The nanobody covered a mostly helical surface of a LysR family transcriptional regulator from Comamonas thiooxydans, where nonpolar side chains lay among acidic and basic ones. Nothing was measured in the lab: the structures were computed, and each effect was called from a prediction.

Target sequence: MSKIDRVLRSNLKLRHLQLLVALDQFRHLGRAAEFLAVTQPAVSKTLAEVERMLGMVLFERSTRGTEPTAAGVSMVRFARSVLAGFERTRDEMAAEASGARGRTTKKQVRMQKSP

Starting nanobody, numbered sequentially along the chain: QVQLQESGGGLVQAGGSLRLSCAASERISNSYVVGWFRQGPGKEREFAAAINFFLEETYYADSVKGRFTISRDNDKNTVYLQMNSLKPDDTAVYYCAARRYSLTRSVYDPESYDYWGQGTQVTVSS

In silico complex, binder last:
């Protein structure tokens, strides 16, 4: 089974993708946990769950911290792309809900009254 | 608590360029989003540009796309807004803002940003 086929069949959630990106950014379970506002054991457990779902090792422990494998590098790139796509879609939906049509994605950005 | 300080504003003729800087009081990690907002005379504050360090994405308002470029320096303490082909309509107080990355908060929404600078005036004469 190809790696893409396992991703398509997995119960992979957006928060799993955030975890992968955070692990790549910080290369340290504890710092990734702080960023994600969860415990380090929860990060470790979630990473193990993601790796089990995909049938791939994505990150390895070493004396220098946590390093991505080749599969990990690929999955982090995928994770960033999916998260960016989600943000674009959410913003598009918010613009439609406020009456900003597709003709004006450059429609005024909502402004906070602040000093 | 992050403190932000803008600089680089001033008076420039239409067609000219300015580079704004946003210096942070402490190192801005790759878990942050930094945005530039502007408020023109008699107008509401509006989004201009942002850089999401977590996703490695940049964002621009349609009114500035192609003319403005957001970037950061290698030390990651300073974010820049390069403004080219300036127009009188770009006249505004420009504010730098920052927050941690969040999946549920829009990059474009000023209410989603936690830290704000004092602002720097940019005036573009015709």
């Amino acid at each position: 089974m190809s790696k893409i086929d396992r991703v398509l069949r997995s119960n992979l959630k957006l928060r799993h993708l955030q975890l992968l990106v955070a692990l790549d950014q910080f290369r340290h379970l504890g710092r990734a946990a702080e960023f994600l506002a969860v415990t380090q054991p929860a990060v470790s457990k979630t990473l193990a769950e993601v790796e089990r779902m995909l049938g791939m090792v994505l990150f390895e422990r070493s004396t220098r911290g946590t390093e991505p494998t080749a599969a990990g590098v690929s999955m982090v790139r995928f994770a960033r792309s999916v998260l960016a796509g989600f943000e674009r879609t959410r913003d598009e939906m918010a613009a439609e809900a406020s009456g900003a049509r597709g003709r004006t994605t450059k429609k005024q950005v909502r402004m906070q009254k602040s000093p | 608590q992050v403190q932000l300080q803008e600089s680089g504003g001033g008076l420039v003729q239409a067609g000219g360029s300015l580079r704004l800087s946003c210096a942070a009081s402490e190192r801005i990690s790759n878990s942050y989003v930094v945005g530039w907002f502007r408020q023109g005379p008699g107008k509401e504050r509006e989004f201009a540009a942002a850089i999401n360090f977590f996703l490695e994405e940049t964002y621009y308002a349609d009114s500035v796309k192609g003319r403005f470029t957001i970037s950061r320096d290698n030390d990651k303490n300073t974010v820049y807004l390069q403004m080219n082909s300036l127009k009188p309509d770009d006249t505004a107080v420009y504010y730098c803002a920052a927050r941690r990355y969040s999946l549920t908060r829009s990059v474009y929404d000023p209410e989603s940003y936690d830290y704000w600078g004092q602002g720097t005036q940019v005036t573009v004469s015709s």

At the start, the binder's CDR2 set Phe54 against target Val21, Ala22, Gln25 and Phe35, and Leu55 against Leu83, Ala84 and Glu87. From CDR3, Leu103 reached target Leu14, Gln18 and Phe86, while CDR1 lay along target Gln25 and Phe35.

## Design 1

With p.Glu56Arg + p.Tyr101Trp + p.Thr104Tyr, predicted affinity rose, and this became the working design. In CDR2, Glu56 had formed a salt bridge with target Arg80; Arg56 paired with Asp24 instead, while resting against Arg80 despite their like charges. In CDR3, Tyr101 had leaned on target Phe35, whereas Trp101 met Gln18 and hydrogen-bonded to Glu87. Position 104 only grazed target Arg90 either way. The pose shifted, and no single mutation could be credited.

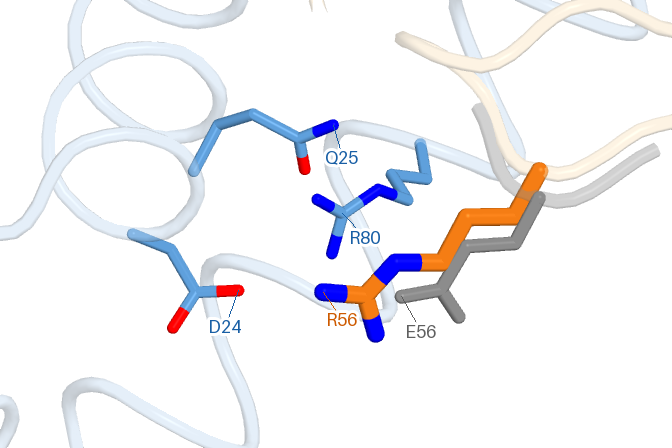
Close-up of p.Glu56Arg with target Asp24, Gln25 and Arg80, showing the old side chain in gray, the new in orange and target residues in blue. Here and below, any dashes link polar atoms that lie close in one sampled model; a bond that most other predictions lack is treated as absent in the text.

## Design 2

The predicted binding call for p.Asn30Arg + p.Phe54Tyr was no change, so the working design stood. Arg30 in CDR1 kept the backbone hydrogen bond to target Gln25 and added packing on Phe26, but approached the target's positive Arg31. Tyr54 retained the ring's packing, and its hydroxyl bonded to the target backbone at Gln18 and Ala22. In the shifted pose, gains and costs may have cancelled.

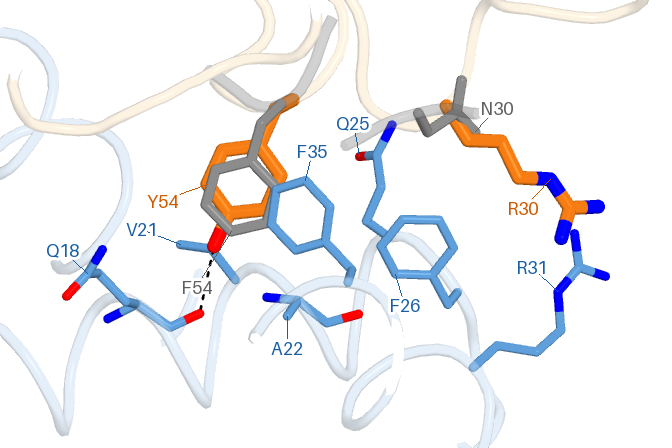
p.Phe54Tyr and p.Asn30Arg with target Gln18, Val21, Ala22, Gln25, Phe26, Arg31 and Phe35.

## Design 3

Here p.Arg56Asp + p.Trp101Tyr was examined. Modelled binding was diminished, and the pair was dropped. Asp56 lost the salt bridge to target Asp24 and hardly reached Arg80. Tyr101 still bonded to target Glu87 but no longer packed on Gln18. Both smaller side chains covered less surface, which new binder hydrogen bonds to target Gln25 apparently did not offset.

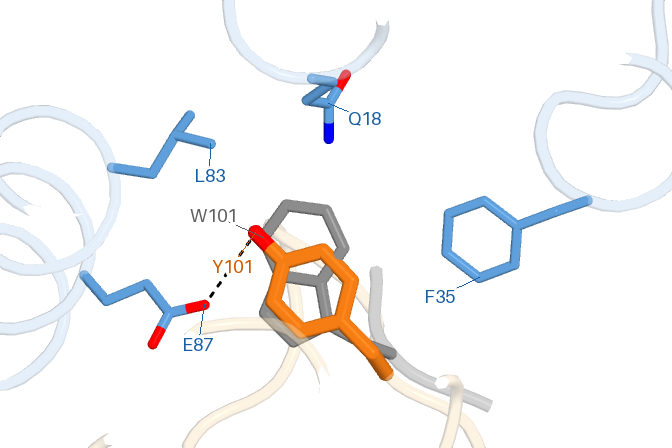
p.Trp101Tyr with target Gln18, Phe35, Leu83 and Glu87.

## Design 4

The binder with p.Leu55Ala + p.Leu103Phe was predicted to fall far short of the working design and was discarded. It could not be placed reliably, so its contacts were unknown. Both leucines had rested on target Leu83 and its neighbours. Alanine may have left a gap there, or phenylalanine may have fitted poorly.

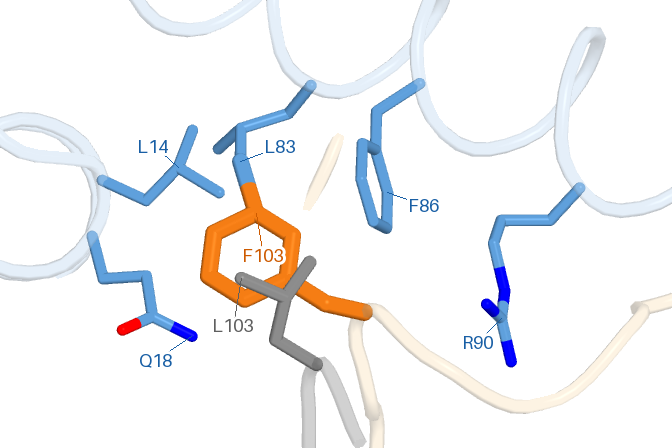
p.Leu103Phe with target Leu14, Gln18, Leu83, Phe86 and Arg90.

## Design 5

With p.Asn30Ile + p.Phe53Asp + p.Arg56Gln, expected affinity stayed put, and none was kept. Ile30 traded a backbone bond to target Gln25 for packing on Gln25 and Phe26, while Asp53 in CDR2 lost its own backbone bond to Gln25. Gln56 packed on target Arg80 without either the Asp24 salt bridge or the charge repulsion. That bridge therefore seemed dispensable in this combination.

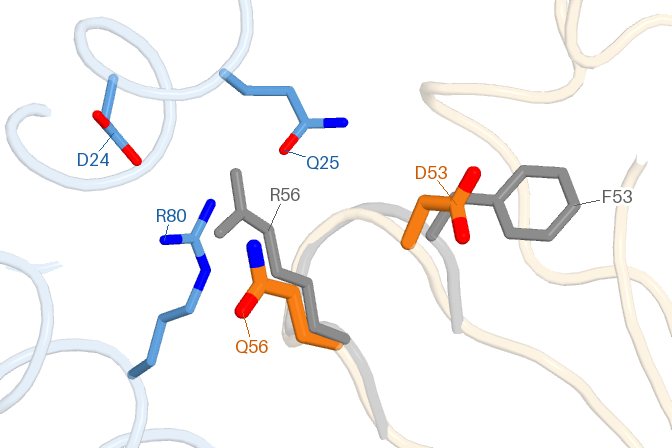
p.Arg56Gln and p.Phe53Asp with target Asp24, Gln25 and Arg80.

## Design 6

The computed binding call for p.Phe53Trp + p.Arg100Leu + p.Leu103Phe was a loss, leaving the working design in place. Trp53 preserved the backbone bond to target Gln25. In CDR3, Leu100 still packed on target Phe35 but could not donate arginine's hydrogen bond to that residue's backbone. Phe103 kept leucine's contacts and added target Gln18. The missing bond or the bulkier ring could have contributed as the pose moved.

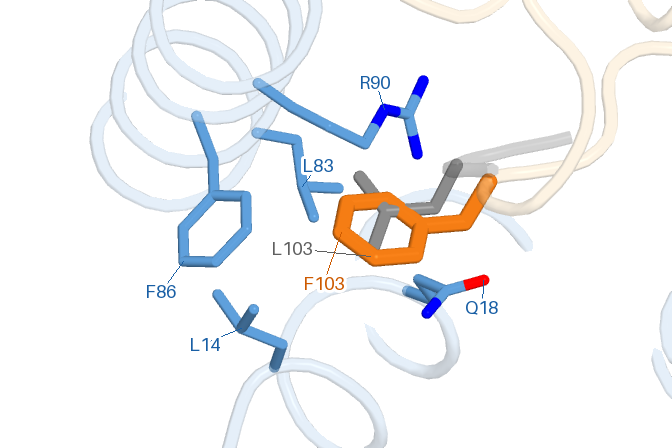
p.Leu103Phe beside target Leu14, Gln18, Leu83, Phe86 and Arg90.

## Design 7

Next came p.Leu55Tyr + p.Thr58Val + p.Tyr104Arg. Predicted binding was greatly diminished, and the set was dropped. No dependable complex emerged. Thr58 in CDR2 had made no lasting contact and Tyr104 had only skimmed target Arg90, whereas Leu55 had packed on Leu83, Ala84 and Glu87. Replacing that leucine was a plausible cause, as in design 4, although Arg104 might also have repelled target Arg90.

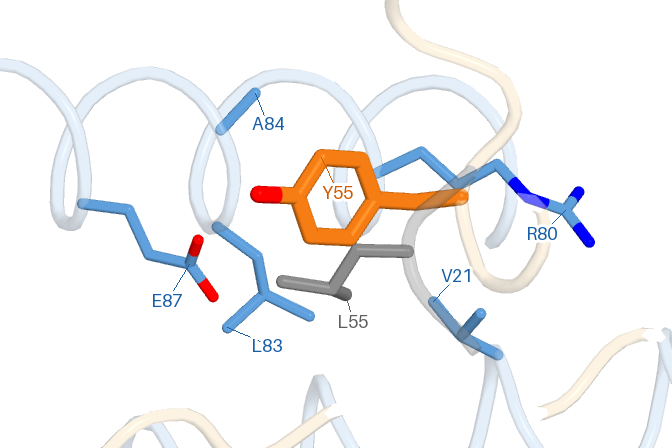
p.Leu55Tyr with target Val21, Arg80, Leu83, Ala84 and Glu87.

## Design 8

The binder with p.Asn30Gly + p.Glu57Gln was predicted to outbind the working design and replaced it. Gly30 kept the bond to target Gln25, which needed only backbone atoms. Gln57 in CDR2 packed on target Ala84 as glutamate had. These unchanged contacts did not explain the gain, though removing a negative charge near target Glu87 may have helped.

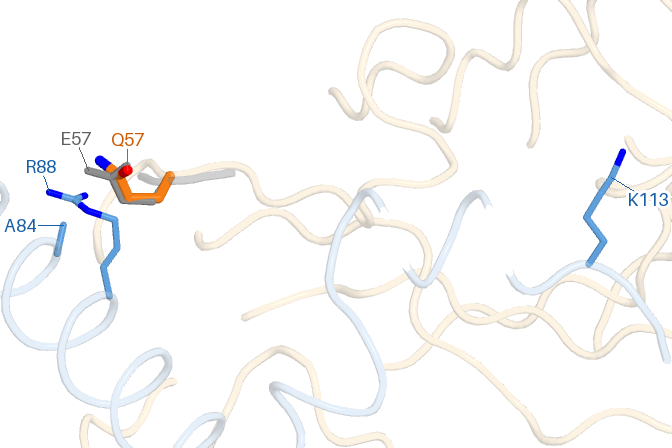
p.Glu57Gln with target Ala84, Arg88 and Lys113.

## Design 9

With p.Tyr59Lys + p.Ser106Thr, modelled affinity held level, and the working design was retained. Tyr59 in CDR2 had packed on and hydrogen-bonded to target Glu87; Lys59 formed a salt bridge with Asp91 instead. In CDR3, Thr106 bonded to target Asp91, which serine had only brushed. The shifted pose appeared to exchange one acidic partner for another.

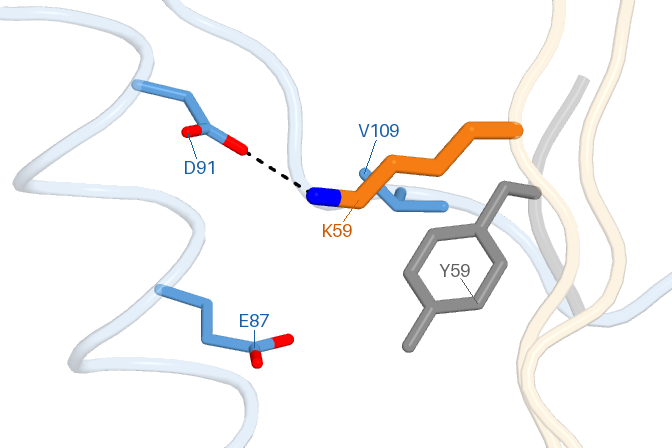
p.Tyr59Lys with target Glu87, Asp91 and Val109.

## Design 10

The predicted binding call for p.Trp101Leu + p.Ser102Glu was a large loss, and neither was kept. Leu101 touched target Phe35 but gave up the Gln18 packing and, having no side-chain donor, the bond to Glu87. Ser102 had grazed target Arg90, yet Glu102 found no steady partner. Binder Leu55 and Leu103 also lost contact with target Ala84 and Phe86 respectively, suggesting that the damage spread into the nonpolar core.

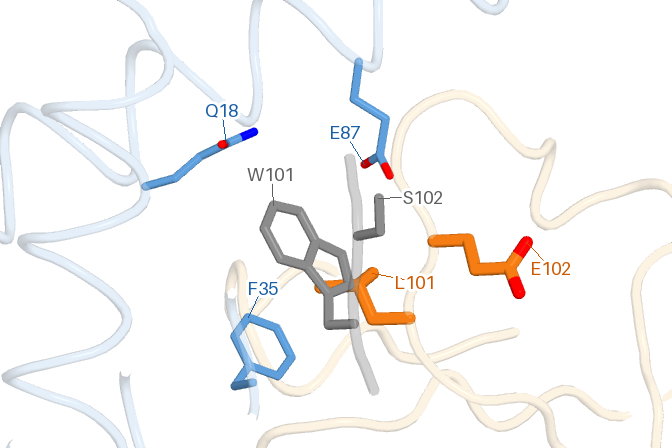
p.Trp101Leu and p.Ser102Glu with target Gln18, Phe35 and Glu87.

## Design 11

Here p.Phe54Tyr + p.Ser106Asn was examined. Computed binding was sharply diminished, so the working design stood. Tyr54 bonded to the target's Gln18 backbone and packed on Gln25 in place of Ala22. Asn106, like serine, lay only loosely against target Arg90 and Asp91, now brushing Ala94 too. Tyr54 had been tolerated in design 2, so Asn106 or the changed context may have mattered; the contacts offered little explanation.

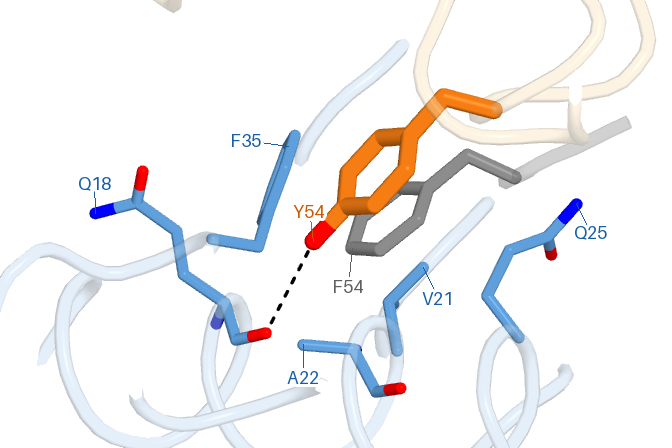
p.Phe54Tyr with target Gln18, Val21, Ala22, Gln25 and Phe35.

## Design 12

The binder with p.Gln57Ser + p.Tyr104Ser outbound the working design in the prediction and took its place. Ser57 gave up packing on target Ala84, and position 104 remained marginal at Arg90. As the pose shifted, however, binder Asn52 bonded to target Glu87, the Thr58 backbone bonded to Arg88, and Tyr59 packed on Arg88. Binder Phe53 lost its bond to target Gln25. The smaller side chains may have let CDR2 settle against the helix.

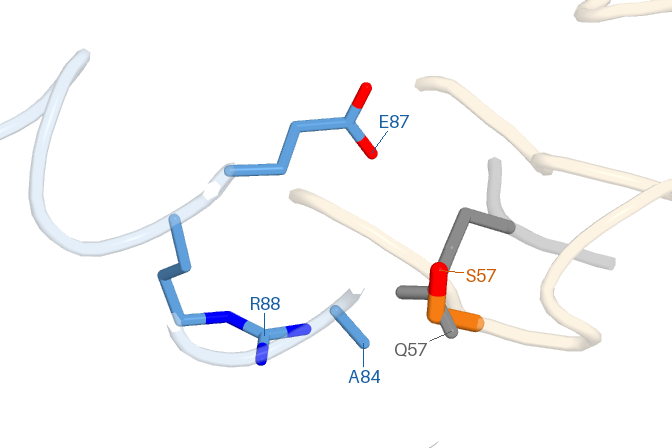
p.Gln57Ser with target Ala84, Glu87 and Arg88.

## Design 13

With p.Gly30Ser + p.Asn52Arg, predicted affinity fell steeply, and both were discarded. The binder's placement became uncertain. Gly30 had scarcely met target Gln25, and that position had accepted larger residues before. Suspicion thus fell on Arg52, which was perhaps too long for the space where asparagine had bonded to target Glu87, despite its complementary charge.

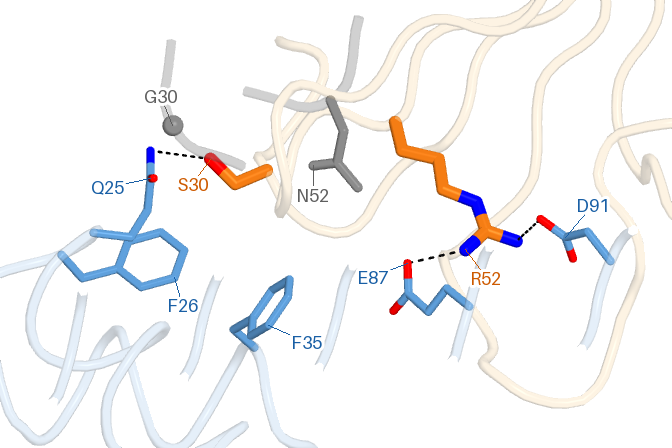
p.Asn52Arg and p.Gly30Ser with target Gln25, Phe26, Phe35, Glu87 and Asp91.

## Design 14

The modelled binding call for p.Tyr59Ile + p.Arg100Met was a large loss, and the working design remained. No trustworthy pose was obtained. Tyr59 had bonded to target Glu87 and packed on Glu87 and Arg88, while Arg100 had bonded to the target's Phe35 backbone. Neither nonpolar replacement could supply those hydrogen bonds, a possible reason consistent with designs 6 and 9.

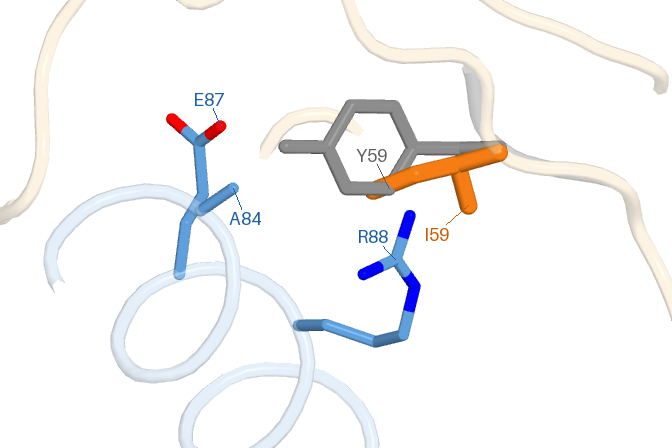
p.Tyr59Ile, laid onto the earlier design's pose, with target Ala84, Glu87 and Arg88.

## Design 15

Next came p.Phe54Trp + p.Glu111Asp. Expected binding was heavily diminished, and the pair was dropped. Trp54 kept phenylalanine's contacts and added target Phe26, but binder Trp101 came off target Phe35, and binder Leu103 off Leu14 and Gln18. The larger ring may have displaced CDR3. In that same loop, the shorter Asp111 lost glutamate's salt bridge to target Lys113.

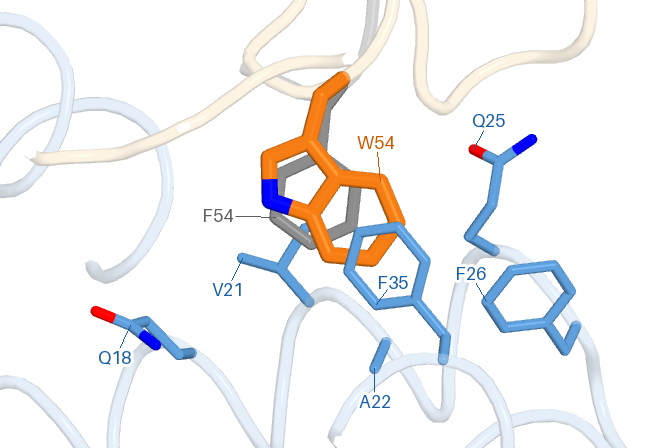
p.Phe54Trp with target Gln18, Val21, Ala22, Gln25, Phe26 and Phe35.

## Design 16

The binder with p.Gly30Pro + p.Ser31Gly + p.Asp109Gly was predicted to match the working design and was not adopted. Pro30 gained packing on target Gln25 and Phe26 and a backbone bond to Gln25, while Gly31 lost serine's packing on target Phe35. Gly109 in CDR3 shed only faint contacts with target Val109 and Lys113. These peripheral changes seemed to balance.

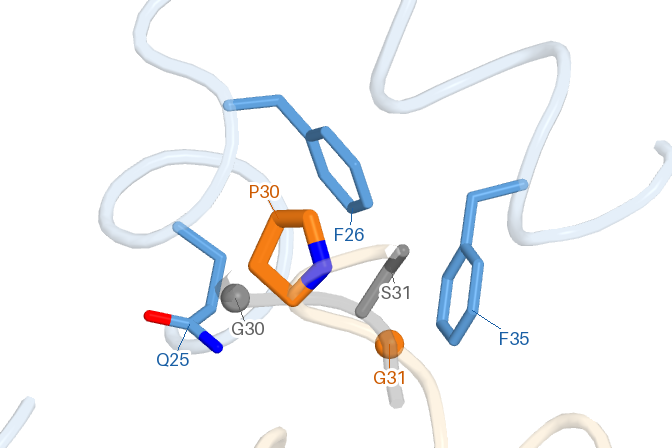
p.Gly30Pro and p.Ser31Gly with target Gln25, Phe26 and Phe35.

## Design 17

With p.Ser57Phe + p.Ser104Pro + p.Tyr108His, computed affinity dropped greatly, so none was kept. Unlike the loosely placed serines, Phe57 packed on target Ser81 and Ala84, and Pro104 on Phe86 and Glu87. His108 in CDR3 rested on target Asp91 as tyrosine had. In the altered pose, though, binder Leu103 lost target Leu14, Gln18 and Phe86, which probably outweighed the new contacts.

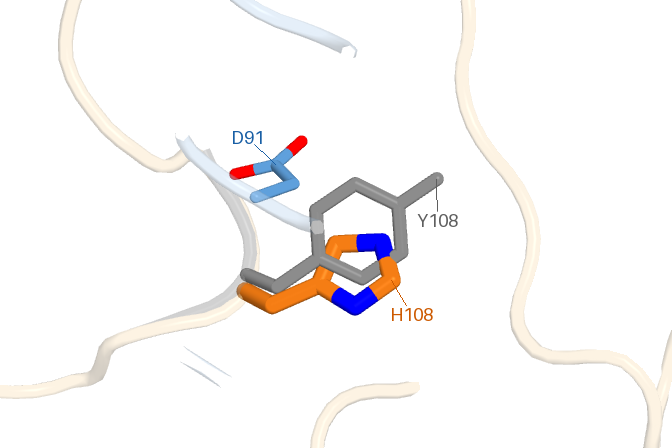
p.Tyr108His with target Asp91, the old binder laid onto the new pose.

## Design 18

The predicted binding call for p.Ser31Trp + p.Ser57Asp was a large loss, and the working design stood. Trp31 extended serine's contact with target Phe35 to Phe26 and Glu34, and Asp57 formed a salt bridge with target Arg88. But the pose moved: binder Asn52 and Thr58 lost their bonds to target Glu87 and Arg88, and binder Phe54 left Gln25. The new contacts apparently came at the expense of CDR2's fit.

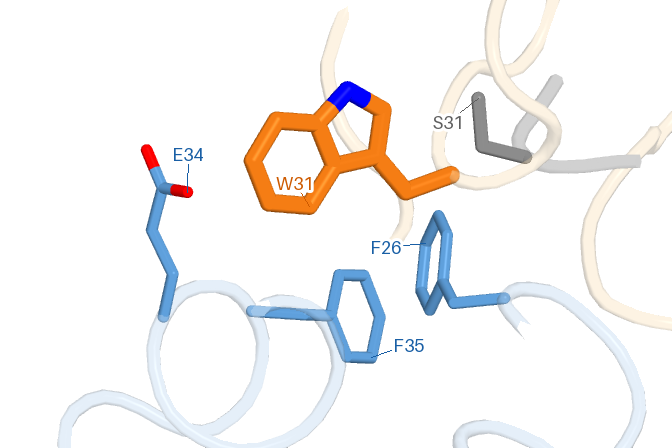
p.Ser31Trp with target Phe26, Glu34 and Phe35.

Design 12 was the best overall, carrying p.Asn30Gly + p.Glu56Arg + p.Glu57Ser + p.Tyr101Trp + p.Thr104Ser relative to the start. Its predicted binding was far better than the starting nanobody's, with moderate confidence in the interface.

Final sequence: QVQLQESGGGLVQAGGSLRLSCAASERISGSYVVGWFRQGPGKEREFAAAINFFLRSTYYADSVKGRFTISRDNDKNTVYLQMNSLKPDDTAVYYCAARRWSLSRSVYDPESYDYWGQGTQVTVSS

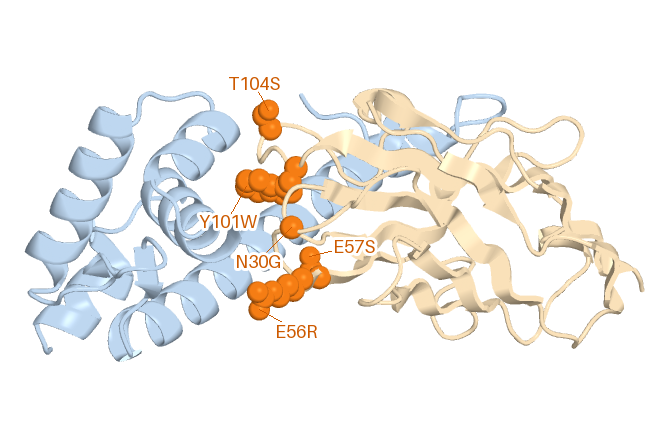
The whole final complex, with the target pale blue, the binder pale orange and side chains that differ from the start as orange spheres.

Although mutations were never tested singly, the predictions favored a nonpolar core of binder Phe54 against target Val21, Ala22 and Phe35, Leu55 against Leu83 and Ala84, and Leu103 against Leu14 and Phe86. Around it they favored hydrogen-bond donors: binder Asn52, Tyr59 and Trp101 for target Glu87, Ser106 for Asp91, and Arg100 for the Phe35 backbone. Binder Glu111 supplied a long acid for target Lys113, and position 56 suited a long side chain, arginine or glutamine, across target Arg80. Small serines at binder positions 57 and 104 accompanied the best fit, while position 30 was permissive.

The predictions argued against replacing either core leucine, putting tryptophan at binder position 54 or arginine at 52, and swapping the donors at 59, 100 or 101 for nonpolar residues. They also disfavored added bulk or charge at the rim when it cost established CDR2 or CDR3 contacts.